# An antibody Fv against a LuxR-related regulator

The target is a LuxR C-terminal-related transcriptional regulator from Sutterellaceae, possibly a single domain of the protein.

Target sequence: MNLYSQLTEHQKKVVSLVAKGLTCSIIGERLGKSRRTIERHRGNVLRILRVDTPEELNNILAQISNGS

Its site is largely helical. An arginine-rich stretch runs from Arg35 to Arg50, followed by a loop through Asp52 and a helix bearing Pro54, Glu55 and Glu56.

Starting Fv: VH: EVQLQQSGTVLARPGTSVKMSCKASGYTLTDYSMHWVKQRPGQGLEWIGSINAYRGTINYKQKFKGKAKLTAVTSASTAYMEVNSLTNEDSAVYYCTRLFLQMGEDYWGQGTLVTVSA VL: DIQMTQTTSSLSASLGDRVTIGCRASQDISDYLNWYQQKPDGAVRLLIYYNDNLKSGVPSRFSGSGSGTHFSLTISNLEQEDIGTYFCHQSLSSRMTFGSGTKLEIK

The predicted pose of the binder on its target:
């Protein structure tokens, strides 16, 4: 089981929006949460996934889309 | 507490290689990428590359591809960098650093001084 | 690779001054811009991450602003301990890059 499958549906939503290049401010506006809250959620998810940058995250998400 | 302990000063001749180490304590090496940074005397910081030991991903700045080699031995909690074909331009302090910028976290090794002279 | 440009290589200012250091990226990096300080003894530390987030323990007189390709670090009420070199750094790409640095001296 890969690390992505361990994410909650909320965490997957945050990851998909980060991968689209949205700032945490914009993500917060969409999800009704503060920018700081989204920053914490993003940090937690990226730590779980062991990725450091938006480029690396996009690569991982592309692999999941192709391999499902 | 997180600590990065780097290997000691190296005096090297041109054309040789040096392999330096960065021993990590206070965390599991596979949980975070390790980055390497070069600084020549009187010059700025230059990013060399990074290694993600969990995913097996290694990234290099273009000029360091083939020049630097990053490895990690997770059982020893140690990351390594080897710099080959040394010239005077390789005389520098080399830092290892653990960066997790999403949470504003940075940890720096004390640096390894490499001096290349004939 | 994304180039990070700091056109001012050094500047001098007086205690209590407000100092602004600029940084330009060669392409849009959104908010993935970080600022580091290197003290004269060589110690390096993160000050600001992701454009305007102050790292814990860094004095509030440091602030960051900008977006896209133009970024600034501002130091208000300059103090003696602020002597050092300041580097911008992009982390959008996995091949990260630093700016060339701006040396700050106090006259």
């Amino acid at each position: 089981m890969n690390l992505y499958s361990q994410l909650t549906e909320h965490q997957k939503k945050v990851v998909s929006l980060v991968a689209k290049g949205l700032t945490c401010s914009i993500i917060g506006e969409r999800l009704g949460k503060s920018r700081r809250t989204i920053e914490r959620h993003r940090g937690n998810v990226l730590r779980i996934l062991r990725v450091d940058t938006p480029e690396e995250l996009n690569n991982i998400l592309a692999q999941i889309s192709n391999g499902s | 507490e997180v600590q990065l302990q780097q290997s000691g000063t190296v005096l090297a001749r041109p054309g040789t290689s040096v392999k330096m180490s960065c021993k990590a304590s206070g965390y599991t090496l596979t949980d975070y990428s390790m980055h390497w940074v070069k600084q020549r005397p009187g010059q700025g910081l230059e990013w060399i590359g990074s290694i993600n030991a969990y995913r097996g991903t290694i990234n290099y700045k273009q000029k360091f591809k083939g020049k630097a080699k990053l490895t990690a031995v997770t059982s020893a909690s140690t990351a390594y960098m080897e710099v080959n074909s040394l010239t005077n331009e390789d005389s520098a302090v080399y830092y290892c650093t653990r960066l997790f910028l999403q949470m504003g976290e940075d940890y720096w090794g004390q640096g390894t001084l490499v001096t290349v002279s004939a | 690779d994304i180039q990070m440009t700091q056109t001012t290589s050094s500047l001098s200012a007086s205690l209590g001054d407000r100092v602004t250091i600029g940084c330009r990226a060669s392409q849009d990096i959104s908010d993935y811009l970080n600022w580091y300080q290197q003290k004269p003894d060589g110690a390096v530390r993160l000050l600001i991450y992701y454009n305007d987030n102050l790292k814990s323990g860094v004095p509030s007189r440091f602030s960051g602003s900008g977006s896209g390709t133009h970024f600034s670090l501002t130091i208000s009420n300059l103090e003696q301990e602020d002597i050092g070199t300041y580097f911008c750094h992009q982390s959008l790409s996995s091949r990260m890059t630093f700016g060339s640095g701006t040396k700050l001296e106090i006259k």

Numbering is sequential along each chain, and residues without a heavy-chain or light-chain label belong to the target. All structures and outcomes here are computed predictions, not laboratory measurements.

## Heavy-chain N52W + light-chain N53Y

This pair is predicted to bind less well than the starting design. Heavy-chain Asn52 hydrogen-bonds to Glu56 and the Arg50 backbone, whereas tryptophan only packs against residues 50–52. The light-chain tyrosine trades a hydrogen bond to Arg36 for one to Glu39 and packs against both. The lost polar bonds may outweigh the added surface, and the starting design remains the current lead.

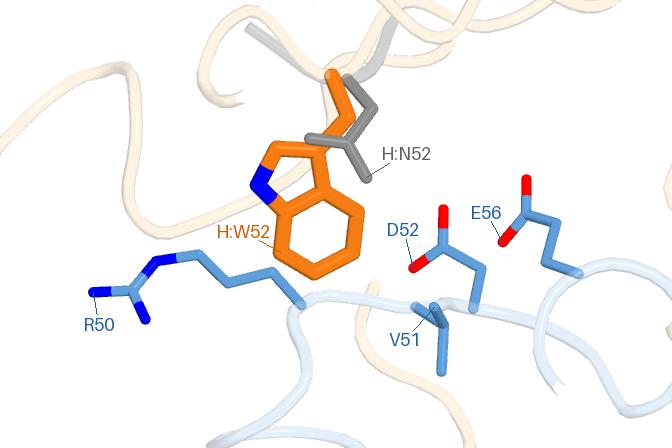
Heavy-chain N52W near Arg50, Asp52 and Glu56, with the old side chain gray, the new one orange and target residues blue. These views use one predicted model apiece and draw its polar contacts as dashes; the text follows the consensus of the predictions, so the two can differ.

## Light-chain N53F + S94I

This form is predicted to outperform the current lead, and replaces it. The phenylalanine gives up the Arg36 hydrogen bond to lie against Arg35 and Glu39. The isoleucine loses serine's bonds to Thr53 and Glu55 but keeps the backbone bond to Glu55, while packing on Glu55 and Glu56. Both plausibly exploit the hydrocarbon portions of long charged side chains.

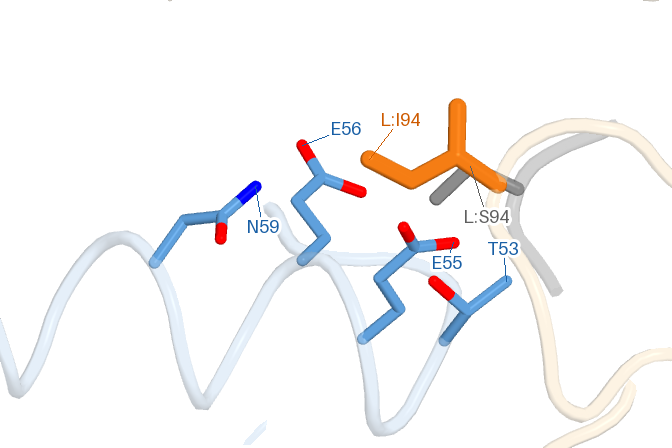
Light-chain S94I near Thr53, Glu55 and Glu56.

## Heavy-chain D31Y + light-chain Y32E

With these substitutions, engagement will likely be preserved, and the current lead stays. Heavy-chain position 31 exchanges its salt bridge with Arg50 for packing. The light-chain glutamate gains a bridge to Arg42 while retaining tyrosine's contact with Pro54, so loss and gain may cancel.

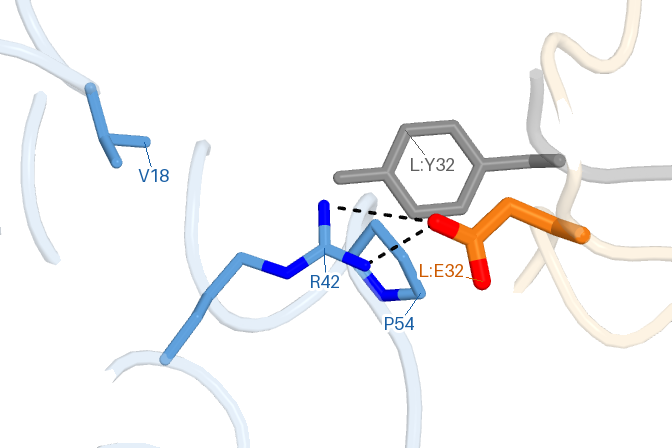
Light-chain Y32E near Val18, Arg42 and Pro54.

## Heavy-chain M103I + light-chain Y50R

This combination impairs predicted binding and is dropped. Light-chain Tyr50 packs on Cys24 and Arg42 and hydrogen-bonds to the Cys24 backbone. Arginine loses these contacts and puts a positive charge beside Arg42, probably causing repulsion. The heavy-chain isoleucine only grazes Gly43, where methionine packs.

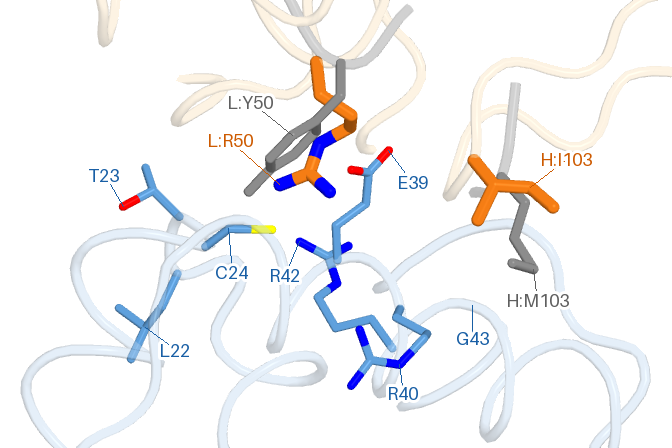
Light-chain Y50R and heavy-chain M103I near Cys24, Glu39, Arg42 and Gly43.

## Heavy-chain R55T + light-chain S93Y

The model puts this form on a par with the current lead, which is retained. Heavy-chain Arg55 bonds to the backbone of Leu49 and Arg50 and packs on Val51 and Ile60, while threonine makes no lasting contact. The light-chain tyrosine rests on Glu55, which serine hardly reaches. Either the new packing compensates or the arginine contributes little.

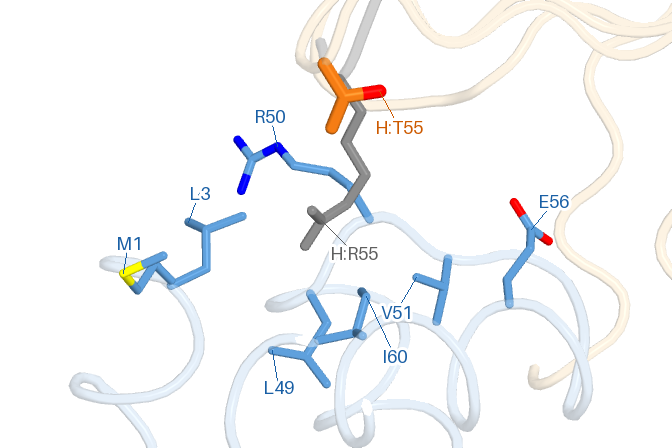
Heavy-chain R55T near Leu49, Arg50, Val51 and Ile60.

## Heavy-chain D31E + Y32D

Engagement is expected to hold steady, so the current lead stands. The glutamate loses the Arg50 salt bridge, while the new aspartate replaces tyrosine's packing on Arg47 with a charge pair. Heavy-chain Arg98 also comes close to Arg47, an unfavorable pairing. The changes appear to balance.

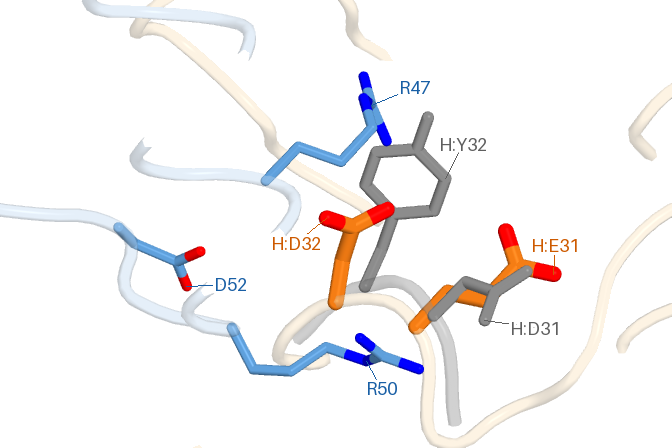
Heavy-chain Y32D and D31E near Arg47, Arg50 and Asp52.

## Light-chain Y49K + I94M

These substitutions weaken predicted binding and are not kept. At framework position 49, lysine forms a salt bridge with Glu39 in place of tyrosine's hydrogen bond and packing. Methionine reproduces the isoleucine's contacts. Light-chain Tyr50 loses its hold on Cys24, so disturbed neighbors may cost more than the bridge returns.

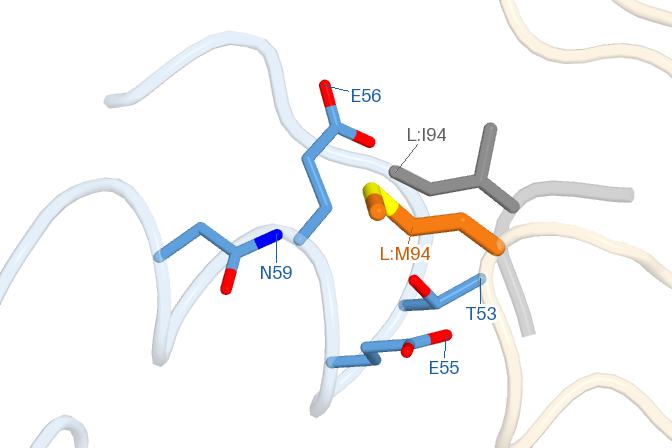
Light-chain I94M near Thr53, Glu55 and Glu56.

## Heavy-chain R55Y + light-chain S91D

This form performs better in the model and becomes the current lead. The tyrosine keeps arginine's contacts with Ile60 and the Leu49 backbone, and packs against Arg50 instead of bonding to its backbone. A neutral ring may suit this basic neighbor. The aspartate, like the serine before it, only brushes Thr53 and Pro54, though its contribution cannot be excluded.

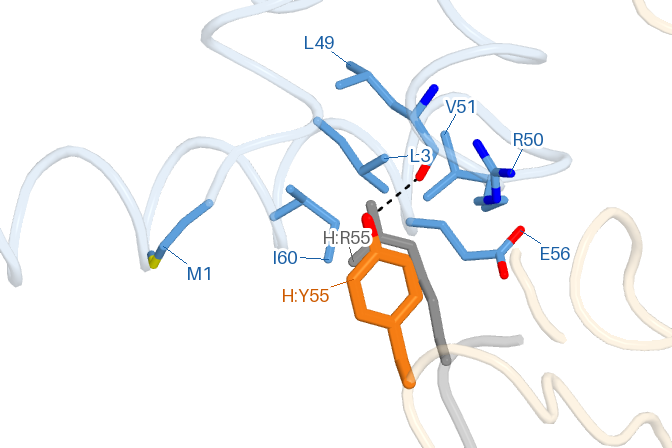
Heavy-chain R55Y near Leu49, Arg50 and Ile60.

## Heavy-chain L99R + light-chain Y50E

With this pair, engagement will likely suffer, and the current lead is unchanged. The glutamate bridges to Arg42 but surrenders tyrosine's contacts with Cys24 and Arg35. Heavy-chain position 99 stays marginal to Asp52, while heavy-chain Glu105 loses its bridge to Arg47. A complementary charge seems insufficient to cover these losses.

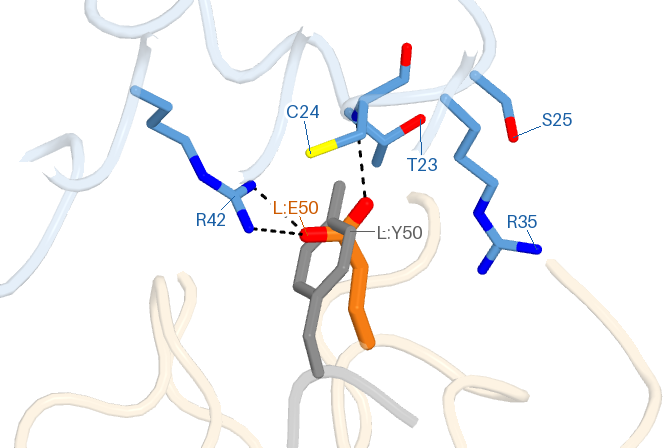
Light-chain Y50E near Cys24, Arg35 and Arg42.

## Heavy-chain S33D + light-chain Y49I

These substitutions sharply impair predicted binding and are discarded. The variant cannot be placed reliably on the target, so its contacts are unknown. Heavy-chain Ser33 hydrogen-bonds to Asp52, and an aspartate there would plausibly be repelled. Light-chain Tyr49 makes only glancing contact in the current lead, but its replacement may also matter.

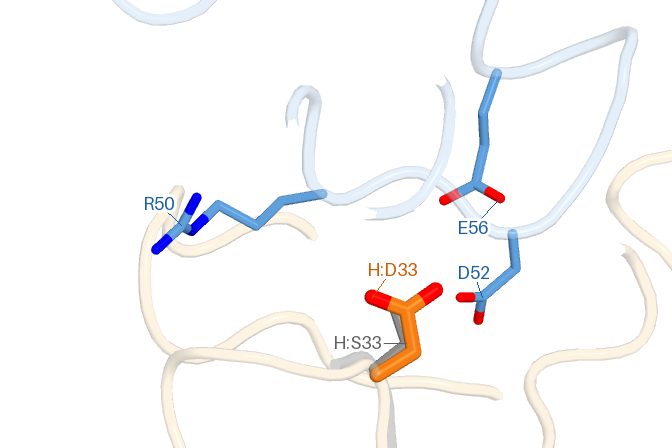
Heavy-chain S33D near Arg50, Asp52 and Glu56, with the variant laid onto the earlier design's pose.

## Heavy-chain S33N + light-chain Y50S

This form is predicted to match the current lead and does not displace it. Asparagine keeps the Asp52 hydrogen bond, packs on that residue and adds a bond to Glu56. The light-chain serine reduces tyrosine's broad contact to a bond with Arg42. A gain on one chain may mask a loss on the other.

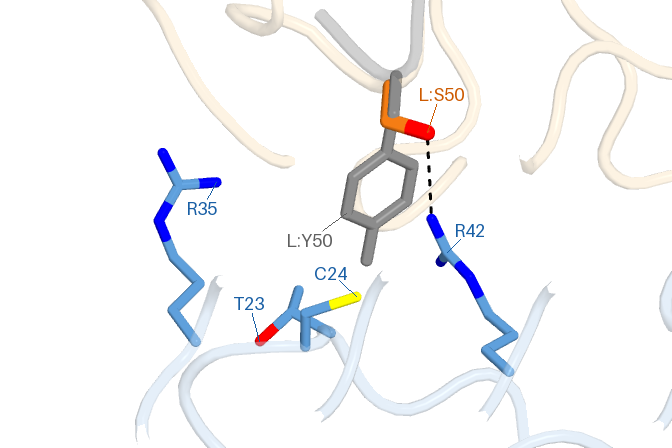
Light-chain Y50S near Cys24, Arg35 and Arg42.

## Heavy-chain L99I + light-chain D31R

Engagement is expected to weaken, and the pair is set aside. Light-chain Asp31 forms a salt bridge with Arg35, whereas arginine packs on Thr23 and confronts Arg35 with a like charge. This reversal is the likelier cause, since heavy-chain position 99 scarcely meets the target with either side chain.

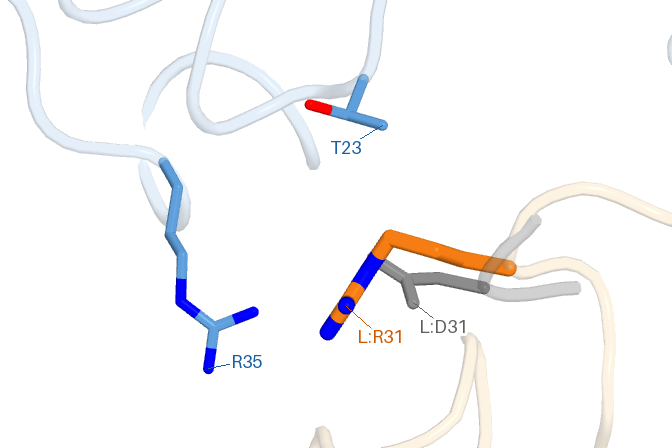
Light-chain D31R near Thr23 and Arg35.

## Heavy-chain Y54H + light-chain Y50R

This combination lowers predicted affinity, leaving the current lead in place. Histidine preserves tyrosine's packing on Leu3 and Arg50. The light-chain arginine again loses the ring's contacts and crowds Arg42 with positive charge. A second decline with a different partner strengthens the case against it.

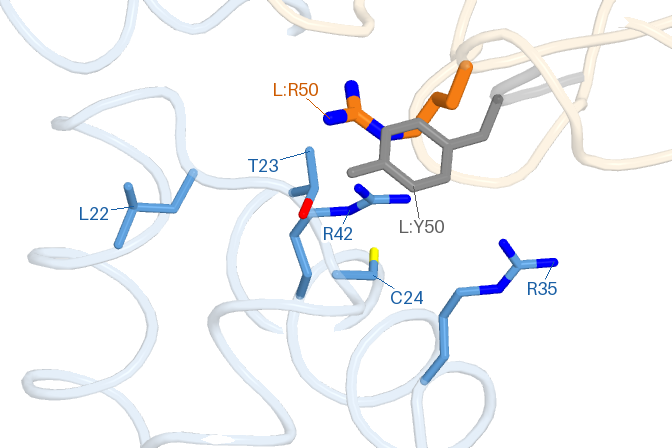
Light-chain Y50R near Cys24, Arg35 and Arg42.

## Heavy-chain F100M + light-chain F53W

This form falls below the current lead in the model and is dropped. Methionine retains phenylalanine's packing on Leu46 and Arg47 but not on Gly43 or Asp52. The light-chain tryptophan gains a hydrogen bond to Glu39 but leaves Arg35, as do light-chain Asp31 and Tyr50. Phenylalanine may fit both surfaces more closely.

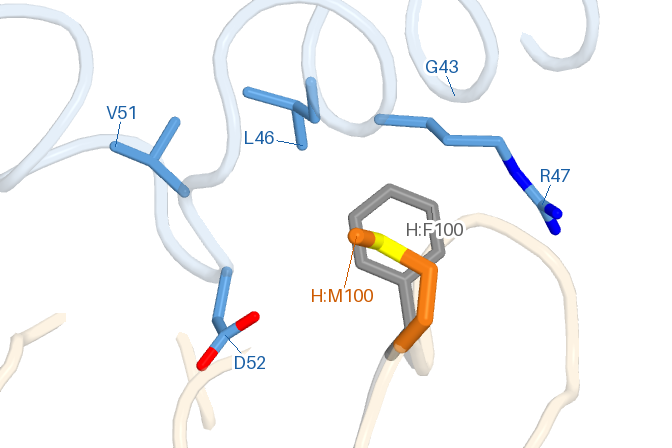
Heavy-chain F100M near Gly43, Leu46, Arg47 and Asp52.

## Heavy-chain S33N + Q102W

With these substitutions, engagement will likely be enhanced, and the variant becomes the current lead. Asparagine again bonds to both Asp52 and Glu56. At position 102, glutamine bonds to Arg42 and packs on Leu46. Tryptophan instead packs among Val18, Arg42, Leu46, Asp52, Thr53 and Pro54, and hydrogen-bonds to the backbone of Val51 and Asp52. Filling this partly hydrophobic surface is a plausible source of the gain, although tryptophan is never tested alone.

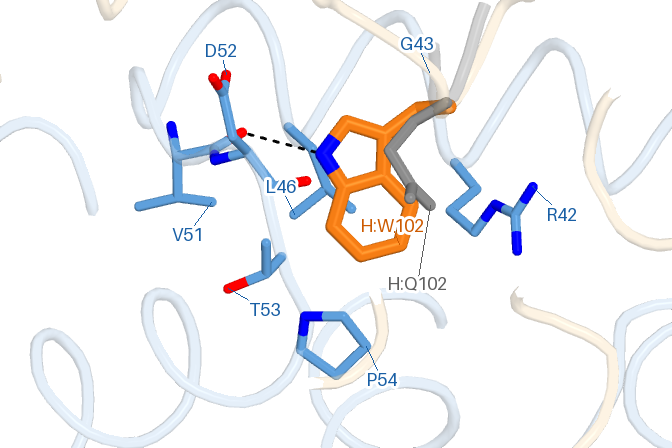
Heavy-chain Q102W near Arg42, Leu46, Val51, Asp52 and Pro54.

## Heavy-chain Y32M + light-chain D52I

This pair greatly reduces predicted binding and is not carried forward. Methionine abandons tyrosine's hydrogen bond and packing with Arg47 for contact with Arg50 and Asp52. The light-chain isoleucine loses aspartate's salt bridge to Arg35 and finds no stable partner. Light-chain Tyr49 also releases Glu39. Losing partners for both arginines at once may explain the size of the drop.

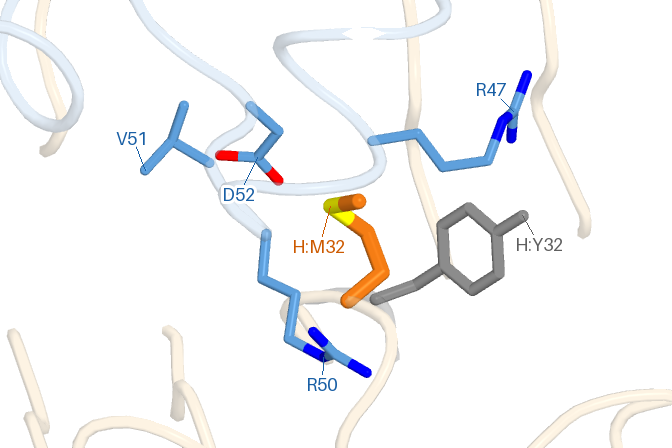
Heavy-chain Y32M near Arg47, Arg50 and Asp52.

## The final design

The best design carries heavy-chain S33N + R55Y + Q102W and light-chain N53F + S91D + S94I. It is predicted to bind far better than the starting Fv, with a confidently modelled interface.

Final Fv: VH: EVQLQQSGTVLARPGTSVKMSCKASGYTLTDYNMHWVKQRPGQGLEWIGSINAYYGTINYKQKFKGKAKLTAVTSASTAYMEVNSLTNEDSAVYYCTRLFLWMGEDYWGQGTLVTVSA VL: DIQMTQTTSSLSASLGDRVTIGCRASQDISDYLNWYQQKPDGAVRLLIYYNDFLKSGVPSRFSGSGSGTHFSLTISNLEQEDIGTYFCHQDLSIRMTFGSGTKLEIK

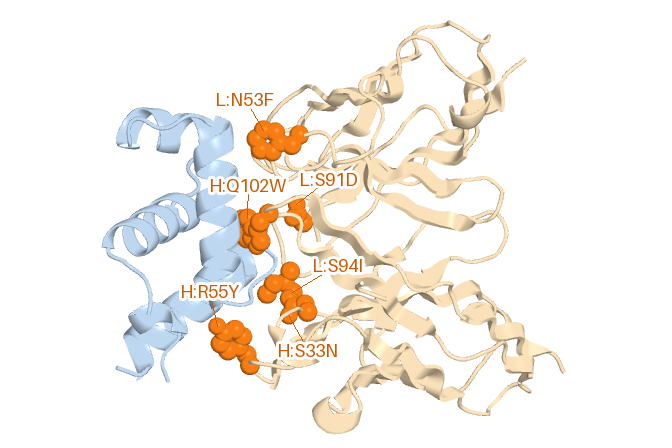
The final complex, with the target pale blue, the binder pale orange and side chains that differ from the start as orange spheres.

## What the target wants

The predictions favor aromatic side chains along the arginine-rich face. Heavy-chain Trp102 and Phe100 flank Leu46, heavy-chain Tyr54 and Tyr55 pack on Arg50, and light-chain Tyr50 and Phe53 cover Cys24, Arg42 and the stretch from Arg35 to Glu39. Light-chain Ile94 adds aliphatic packing on Glu55 and Glu56.

They also favor polar partners for exposed charges. Light-chain Asp52 pairs with Arg35, and heavy-chain Glu105 and Tyr32 meet Arg47, with aspartate apparently tolerated in place of that tyrosine. The acidic Asp52 and Glu56 suit neutral hydrogen-bond donors, such as heavy-chain Asn33 and Asn52.

The modelled results argue against arginine at light-chain positions 31 and 50, an acid at heavy-chain position 33, and stripping Arg35 and Arg47 of these partners together. Trading a packed tyrosine for a salt bridge brings no predicted gain in any pair tried. Because every round changes two residues, these preferences for individual positions remain inferences.